# Shaping a helical minibinder against N-acetylglutamate synthase

The surface this binder covers on N-acetylglutamate synthase, a GNAT family enzyme, centres on a helix that begins with charged side chains and ends with small, nonpolar ones. Neighbouring strands and loops complete the patch. All structures and outcomes here are a computer model's predictions, not laboratory measurements.

Target sequence: MIIRRASDDDAEALTALITAAYAPYQHLGLPPVAEGVADDITRHYVWVAEVAGVVRGGIVLIMSGDAYIANLAVHPDAGGQGIGSALISKACDLARCAGFEEIGLATHVGMTETQAFYRRLGWIETGHEGLRAYFKKDL

Starting binder, 74 residues: MSEEERREKLDRVRDEAARYAEEMEERAGGRLSAEEIRRLKIEYGFRAWDYMEEGMELSDAKVLAREEIEERRR

Co-folded model of the target and the binder:
């Protein structure tokens, strides 16, 4: 598995991957999570996970203010291979070397498996606002 | 590499990136915004850390990272 910075050439594959990863959760009324990927690659810190030359996961890290994971997606066909934890570990490393002492994220309260995943990685829930649950991890 | 060693190396990269940003601020003489200098600091840190994850020592990684970032700016 290779974790590398995304380029503009990855925008289409990453958009499709995010769409596939969120398909099971469409009943939750999520915002359009797969829009603006090309802009994210240009404006933020986007990394992808390649397995056997195929992009199987991606992470959007925002550091224009606080350090924040804006999106994390793993292709459903590539689940259970540690791709999500590897992407999170990379984002945490990058935020630490950029000088941040903590990193945050939000997820939908109905995405209970995702919340369990973050708790297993040592993230702590800090609260919620409406249907969004907030988590942080000390770096 | 242990988690403690990893964190120590990340902190060394953070410190080198801060020094790079101070050097760039001095060289620029006001021609680069604070935001541009901050972005250069972050990109430099990323490149140095990538080299170190591949097994390079910081003393070499910082040289390669500086060359790469300055080449992009030409």
């Amino acid at each position: 598995m290779i974790i590398r910075r995304a380029s503009d050439d990855d925008a289409e594959a990453l958009t499709a991957l995010i769409t596939a990863a969120y398909a099971p959760y469409q009943h939750l009324g999520l915002p359009p999570v797969a829009e603006g990927v090309a802009d994210d690659i240009t404006r933020h810190y986007v990394w992808v996970a390649e397995v056997a030359g195929v992009v199987r996961g991606g992470i959007v890290l925002i550091m224009s203010g606080d350090a924040y994971i804006a999106n994390l997606a793993v292709h459903p066909d590539a689940g259970g291979q540690g791709i999500g934890s590897a992407l999170i570990s990379k984002a945490c490393d990058l935020a630490r070397c950029a000088g941040f002492e903590e990193i945050g994220l939000a997820t939908h309260v109905g995405m209970t498996e995702t919340q369990a995943f973050y708790r297993r990685l040592g993230w702590i829930e800090t609260g919620h606002e409406g249907l969004r649950a907030y988590f942080k991890k000390d770096l | 590499m242990s988690e403690e060693e990893r964190r120590e190396k990340l902190d060394r990269v953070r410190d080198e990136a801060a020094r790079y940003a101070e050097e760039m601020e001095e060289r620029a003489g006001g021609r680069l915004s604070a935001e541009e200098i901050r972005r250069l600091k972050i990109e430099y840190g990323f490149r140095a850390w990538d080299y170190m994850e591949e097994g390079m020592e910081l003393s070499d990684a910082k040289v390669l990272a500086r060359e790469e970032i300055e080449e992009r700016r030409r």

The target helix carries K90, D93, L94, R96, C97 and A98. The strands supply R5, Y45 and W47, and the loops include M63, S64, G99 and F100. The binder meets them with its first two helices. Every change is made in the binder, and each variant is compared with the template, the best design so far.

## L10Q

Problem: What happens when L10, in the first helix, becomes a polar glutamine?

Solution: The change is predicted to be damaging. Leucine rests against target D93 and R96. Glutamine keeps that contact, hydrogen-bonds to D93 and reaches target C97, as does binder W49. These apparent gains leave the setback unexplained.

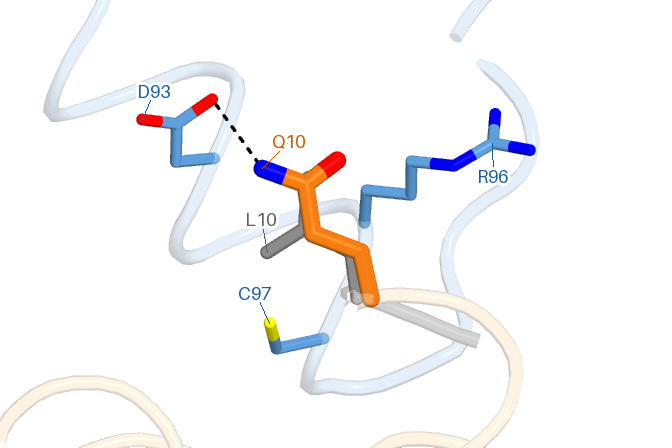
L10Q beside target D93, R96 and C97, with the old side chain gray, the new one orange and target residues blue. Dashes in these pictures mark polar contacts in a single prediction; a bond that most other predictions lack is treated as absent in the text.

## L10K

Problem: Does a positively charged lysine suit position 10?

Solution: Lysine is predicted to be severely damaging, and the binder has no reliable placement. Target D93 might offer a salt bridge, but R96 is also adjacent, so repulsion or the cost of burying a charge may dominate.

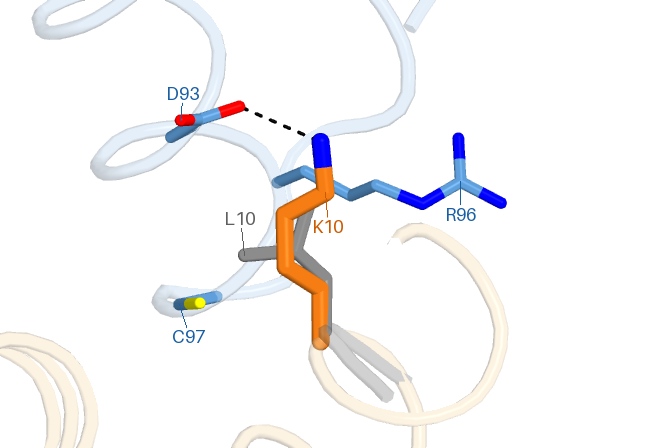
L10K with target D93, R96 and C97.

## W49Y

Problem: Can tyrosine stand in for W49 in the second helix?

Solution: The prediction is that it is severely damaging. Tryptophan only grazes target K90 and D93, whereas tyrosine leans on C97, which binder L10 now also touches. The contacts do not account for so large a decline.

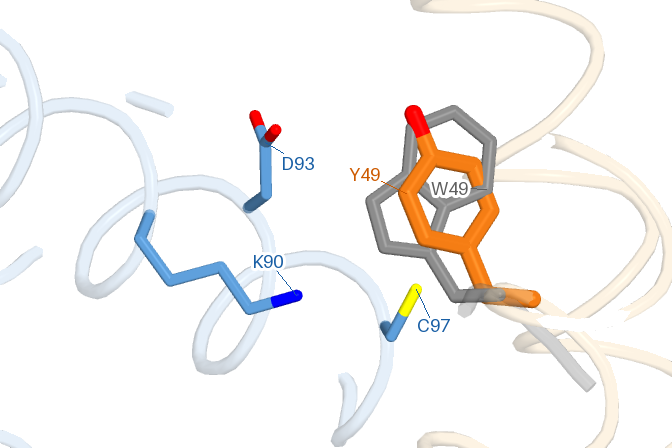
W49Y with target K90, D93 and C97.

## R6K

Problem: Does it matter which basic residue occupies position 6 of the first helix?

Solution: Lysine is predicted to be tolerated, with no real difference, and the template keeps arginine. Both form a salt bridge with target D93, suggesting that either positive group can serve.

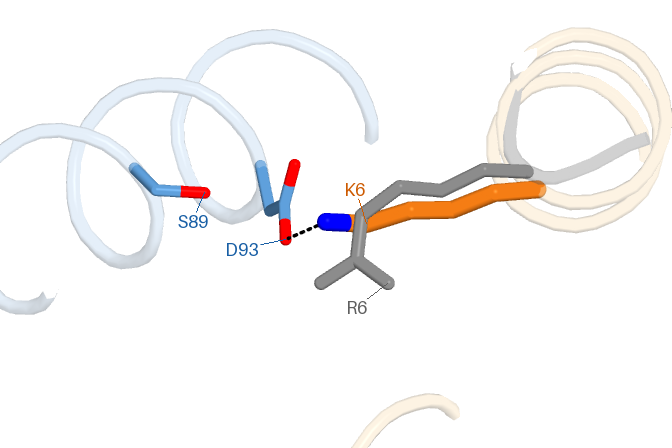
R6K near target S89 and D93.

## L10Y+R14Y+R38Y+E43D

Problem: How do three tyrosines and a shortened acid, spread over both helices, fare?

Solution: Together they are predicted to be severely damaging, leaving the binding arrangement uncertain. In the template, L10 and R14 lie along the target helix and its exit, R38 hydrogen-bonds to the backbone of target M63, and E43 pairs with target R5. Rigid rings might crowd the interface and aspartate might fall short, but no single change can be blamed.

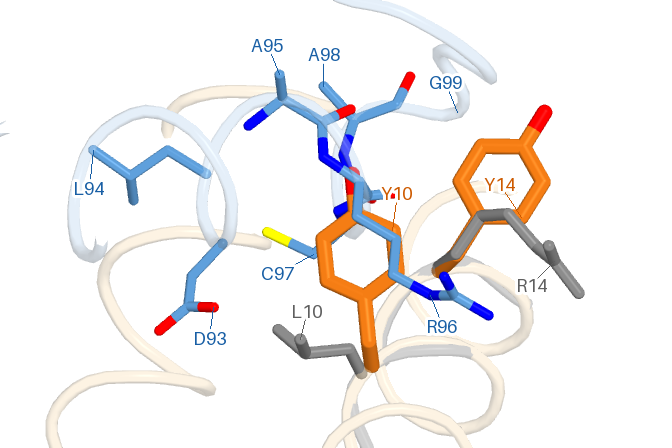
L10Y and R14Y, laid onto the template's pose, beside target D93 through G99.

## E53F

Problem: What follows from replacing the second helix's E53 with phenylalanine?

Solution: This is predicted to be damaging. Glutamate bridges to target K90 while sitting near the like-charged D93. Phenylalanine finds no lasting partner, so the lost attraction probably outweighs any relief from repulsion.

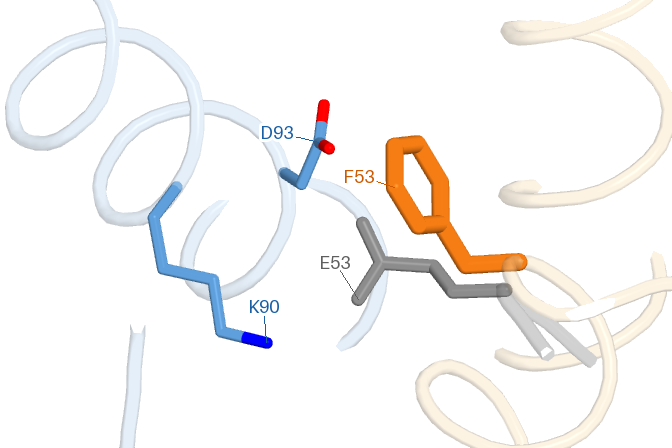
E53F with target K90 and D93.

## G45A

Problem: What does adding a methyl group at binder G45, in the second helix, do?

Solution: It is predicted to be advantageous, and this variant becomes the template. Glycine scarcely reaches target C97, while alanine sits against it. Binder L10 and W49 also settle onto C97, and I42 onto target A98. The methyl plausibly fills a small gap, and alanine's greater helix propensity may help too.

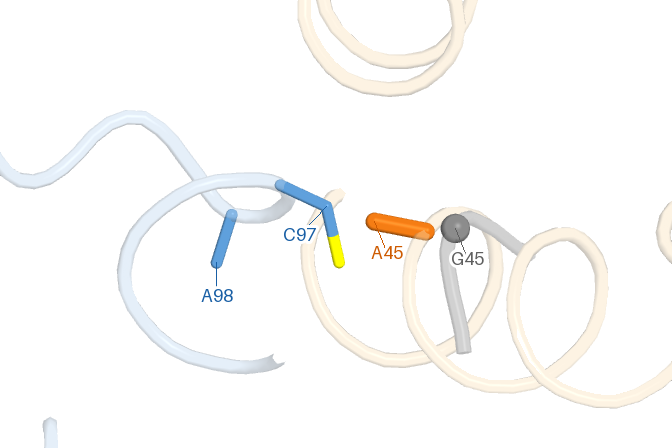
G45A with target C97 and A98.

## L10Q alongside A45

Problem: How does glutamine at position 10 fare in this template?

Solution: Here it is predicted to be tolerated, roughly matching leucine, which stays. Glutamine preserves contact with target D93, R96 and C97 and adds a hydrogen bond to D93, while binder W49 also meets D93. The earlier penalty is absent, so a change's effect can depend on its surroundings.

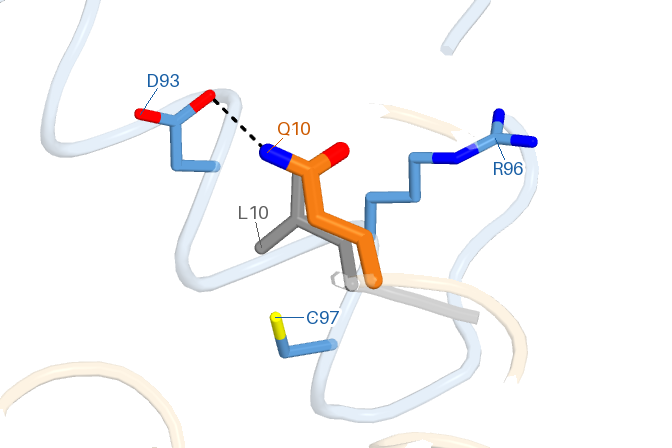
L10Q in the A45 template, with target D93, R96 and C97.

## W49F

Problem: Is phenylalanine, a purely nonpolar ring, enough at position 49?

Solution: W49F is predicted to be severely damaging. Tryptophan now lies against target C97, but phenylalanine merely brushes D93, and binder R38 loses its hydrogen bond to the target M63 backbone. Taken with the tyrosine result, this suggests that the indole's size or shape matters.

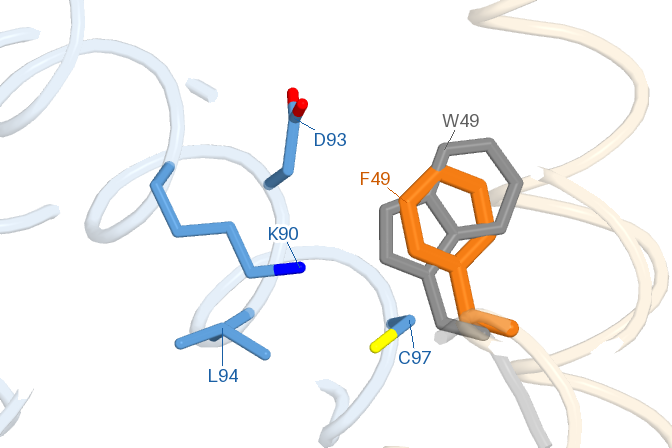
W49F with target K90, D93, L94 and C97.

## R6F+L10M+I42R+E53Q

Problem: What if two charges are removed, position 42 gains one and L10 becomes methionine?

Solution: The set is predicted to be severely damaging, with no dependable docking. It removes the charges that pair with target D93 and K90, and puts arginine where isoleucine nestles among target Y45, M63 and A98. Any of these could contribute.

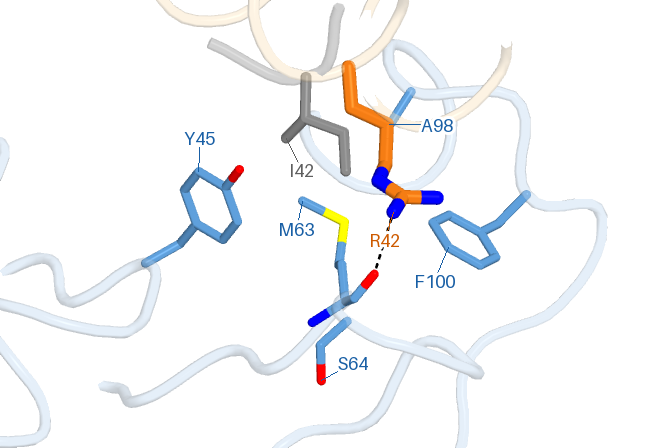
I42R with target Y45, M63, S64, A98 and F100.

## L10Q+Y44F+F46E+R72A

Problem: How does L10Q fare with a ring-to-acid swap at position 46, a hydroxyl removed at 44 and an alanine in the third helix?

Solution: This combination is predicted to be advantageous and becomes the template. Q10 hydrogen-bonds to target D93 and R96, a fitting role for an amide that both donates and accepts. F46 lay against target Y45, M63 and L94, whereas E46 keeps L94 and forms a salt bridge with target R5, which binder E43 gives up.

Binder R38, I42 and A45 gain contact with target F100, L94 and A98 respectively, while R38 loses a backbone hydrogen bond to target G65 and binder D50 leaves target W47. Positions 44 and 72 have no consistent target contact before or after. The credit belongs to the group.

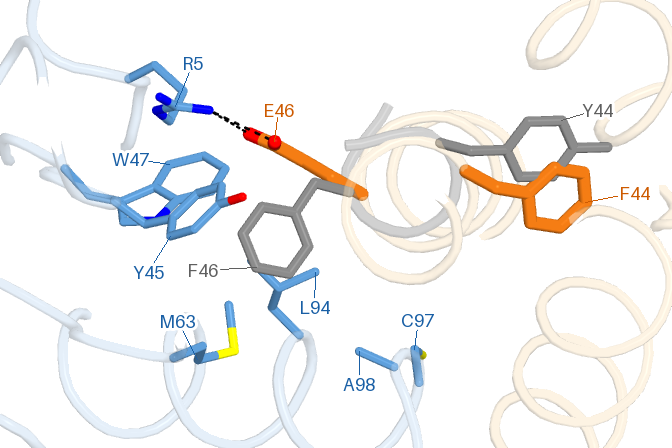
F46E and Y44F with target R5, Y45, W47, M63, L94, C97 and A98.

## Q10F

Problem: Can position 10 take an aromatic ring?

Solution: Phenylalanine is predicted to be severely damaging. It touches target D93 and C97 but cannot make glutamine's hydrogen bonds. Binder V13 and A45 lose C97, and R14 loses target G99, while R38 and I42 pick up other contacts. The bulky ring seems to shift the binder.

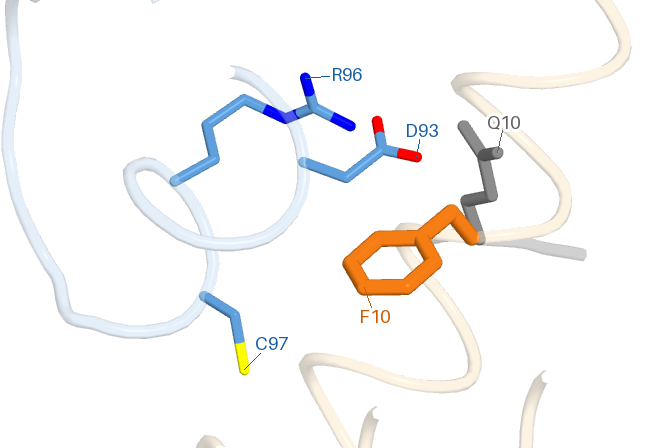
Q10F with target D93, R96 and C97, the old binder laid onto the new pose.

## R38N+R39K+E46R+W49K

Problem: What comes of redistributing charge along the second helix?

Solution: These changes are predicted to be severely damaging. N38 loses arginine's hold on target S64 and F100, and K39 loses a faint touch on target Y45. R46 faces target R5 with a like charge. K49 gains a salt bridge to target D93, but binder R6 loses its own. Repulsion and the missing tryptophan are plausible causes, though neither is isolated.

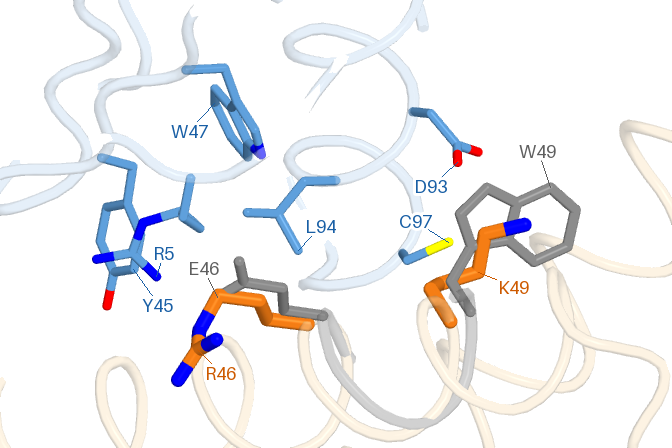
E46R and W49K with target R5, Y45, W47, D93, L94 and C97.

## R6L+R7L+I42M+E53Q

Problem: How does the binder respond to three neutralized charges and a methionine at position 42?

Solution: The result is predicted to be severely damaging, and no convincing complex emerges. R7L removes a positive charge near target R96, but R6L and E53Q forfeit salt bridges to target D93 and K90, and I42M alters a nonpolar contact. This variant cannot separate their effects.

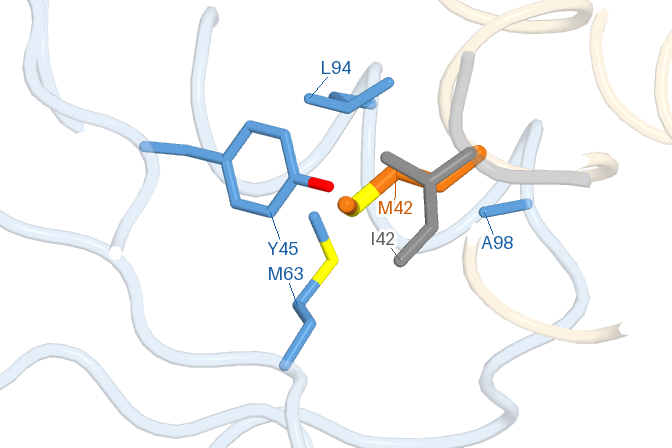
I42M, laid onto the template's pose, with target Y45, M63, L94 and A98.

## I42M

Problem: What does methionine at position 42 do by itself?

Solution: Even alone, it is predicted to be severely damaging. Isoleucine touches target Y45, M63, L94 and A98, while methionine retains only Y45 and M63. Binder R38 also slips off target F100, and E46 fits less closely against target R5. Isoleucine's compact, branched shape probably fills this hollow better than a flexible chain.

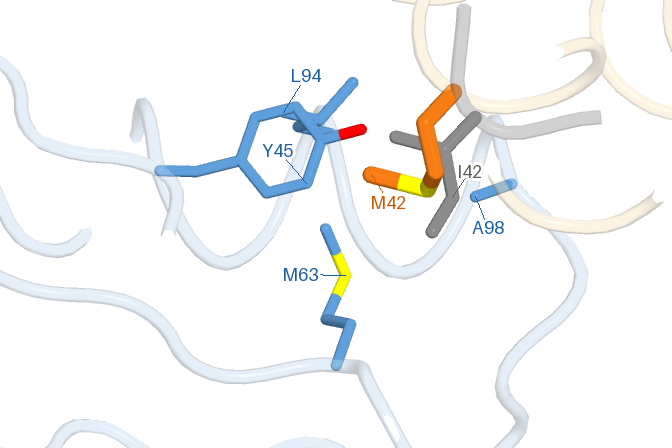
I42M with target Y45, M63, L94 and A98.

## R7V

Problem: What happens when the first helix's R7 shrinks to valine?

Solution: R7V is predicted to be tolerated, leaving matters about level, and the template is unchanged. Arginine lies against target R96 despite their like charges. Valine hardly reaches it, and binder Q10 loses its hydrogen bond to R96. Reduced repulsion may offset the lost contacts.

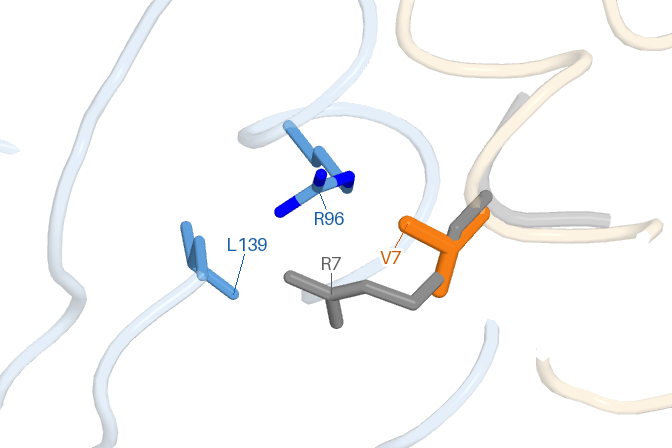
R7V with target R96 and L139.

## R7Y+D11Q+R14I+W49A

Problem: How does an uncharged trio in the first helix fare with alanine at position 49?

Solution: The variant is predicted to be severely damaging. Y7 still meets target R96, but Q11 loses aspartate's salt bridge to it. I14 touches target R96 and C97 instead of C97 and G99. A49 leaves the target, and Q10's hydrogen bonds disappear. New contacts, including one between binder E46 and target K90, evidently do not compensate.

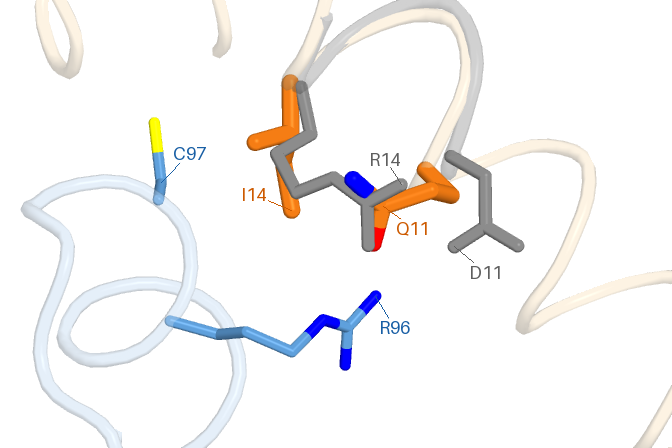
R14I and D11Q with target R96 and C97, the old binder laid onto the new pose.

## R14M+R39I+A45M+W49Y

Problem: What do methionines at 14 and 45 bring, combined with isoleucine at 39 and tyrosine at 49?

Solution: They are predicted to be severely damaging as a group, and the binder's position becomes uncertain. R39 is peripheral, but R14, A45 and W49 all rest on target C97 in the template. Methionine may overfill alanine's space, although W49Y was already very costly alone in the starting design.

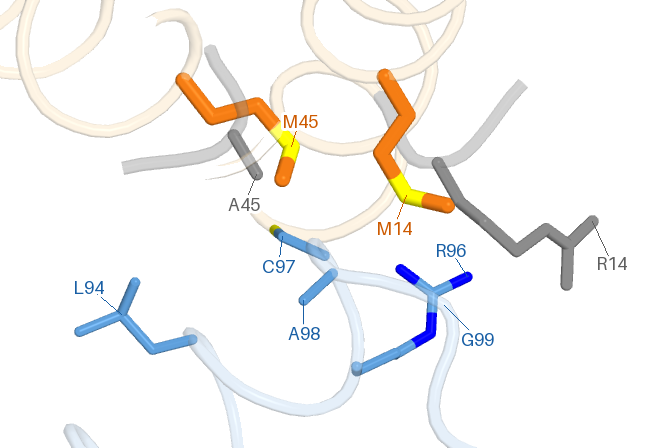
A45M and R14M with target L94, R96, C97, A98 and G99.

## What this target wants from a binder

The best design carries L10Q+Y44F+G45A+F46E+R72A. It is predicted to be far better than the start, with a confidently modelled interface.

Final binder: MSEEERREKQDRVRDEAARYAEEMEERAGGRLSAEEIRRLKIEFAERAWDYMEEGMELSDAKVLAREEIEEARR

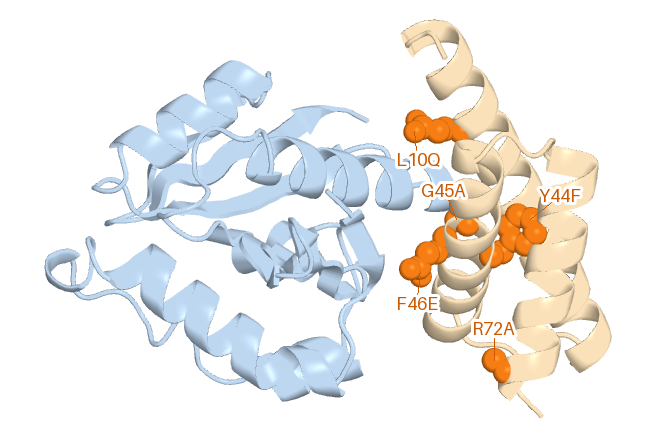
The final complex, with the target pale blue, the binder pale orange and side chains that differ from the start as orange spheres.

The predictions favor a closely fitted nonpolar centre around target L94, C97 and A98. On the binder, that means branched isoleucine at 42, small alanine at 45 and tryptophan at 49, with V13 and R14 also covering C97. Position 10 suits leucine or, in the later designs, glutamine, which can hydrogen-bond to target D93 and R96.

Around that centre, they favor complementary charges: arginine or lysine at binder position 6 for target D93, and glutamate at 53 for target K90. The best design also pairs D11 with target R96, E46 with target R5 and D50 with target K90, and sets R38 against the target's S64 loop, though none of these is tested alone. Position 7 appears more forgiving.

The predictions argue against lysine or phenylalanine at 10, methionine at 42, smaller rings at 49 and trading the acid at 53 for phenylalanine. Bulk at 45 and positive charge at 46 are also suspect, on the weaker evidence of combined changes.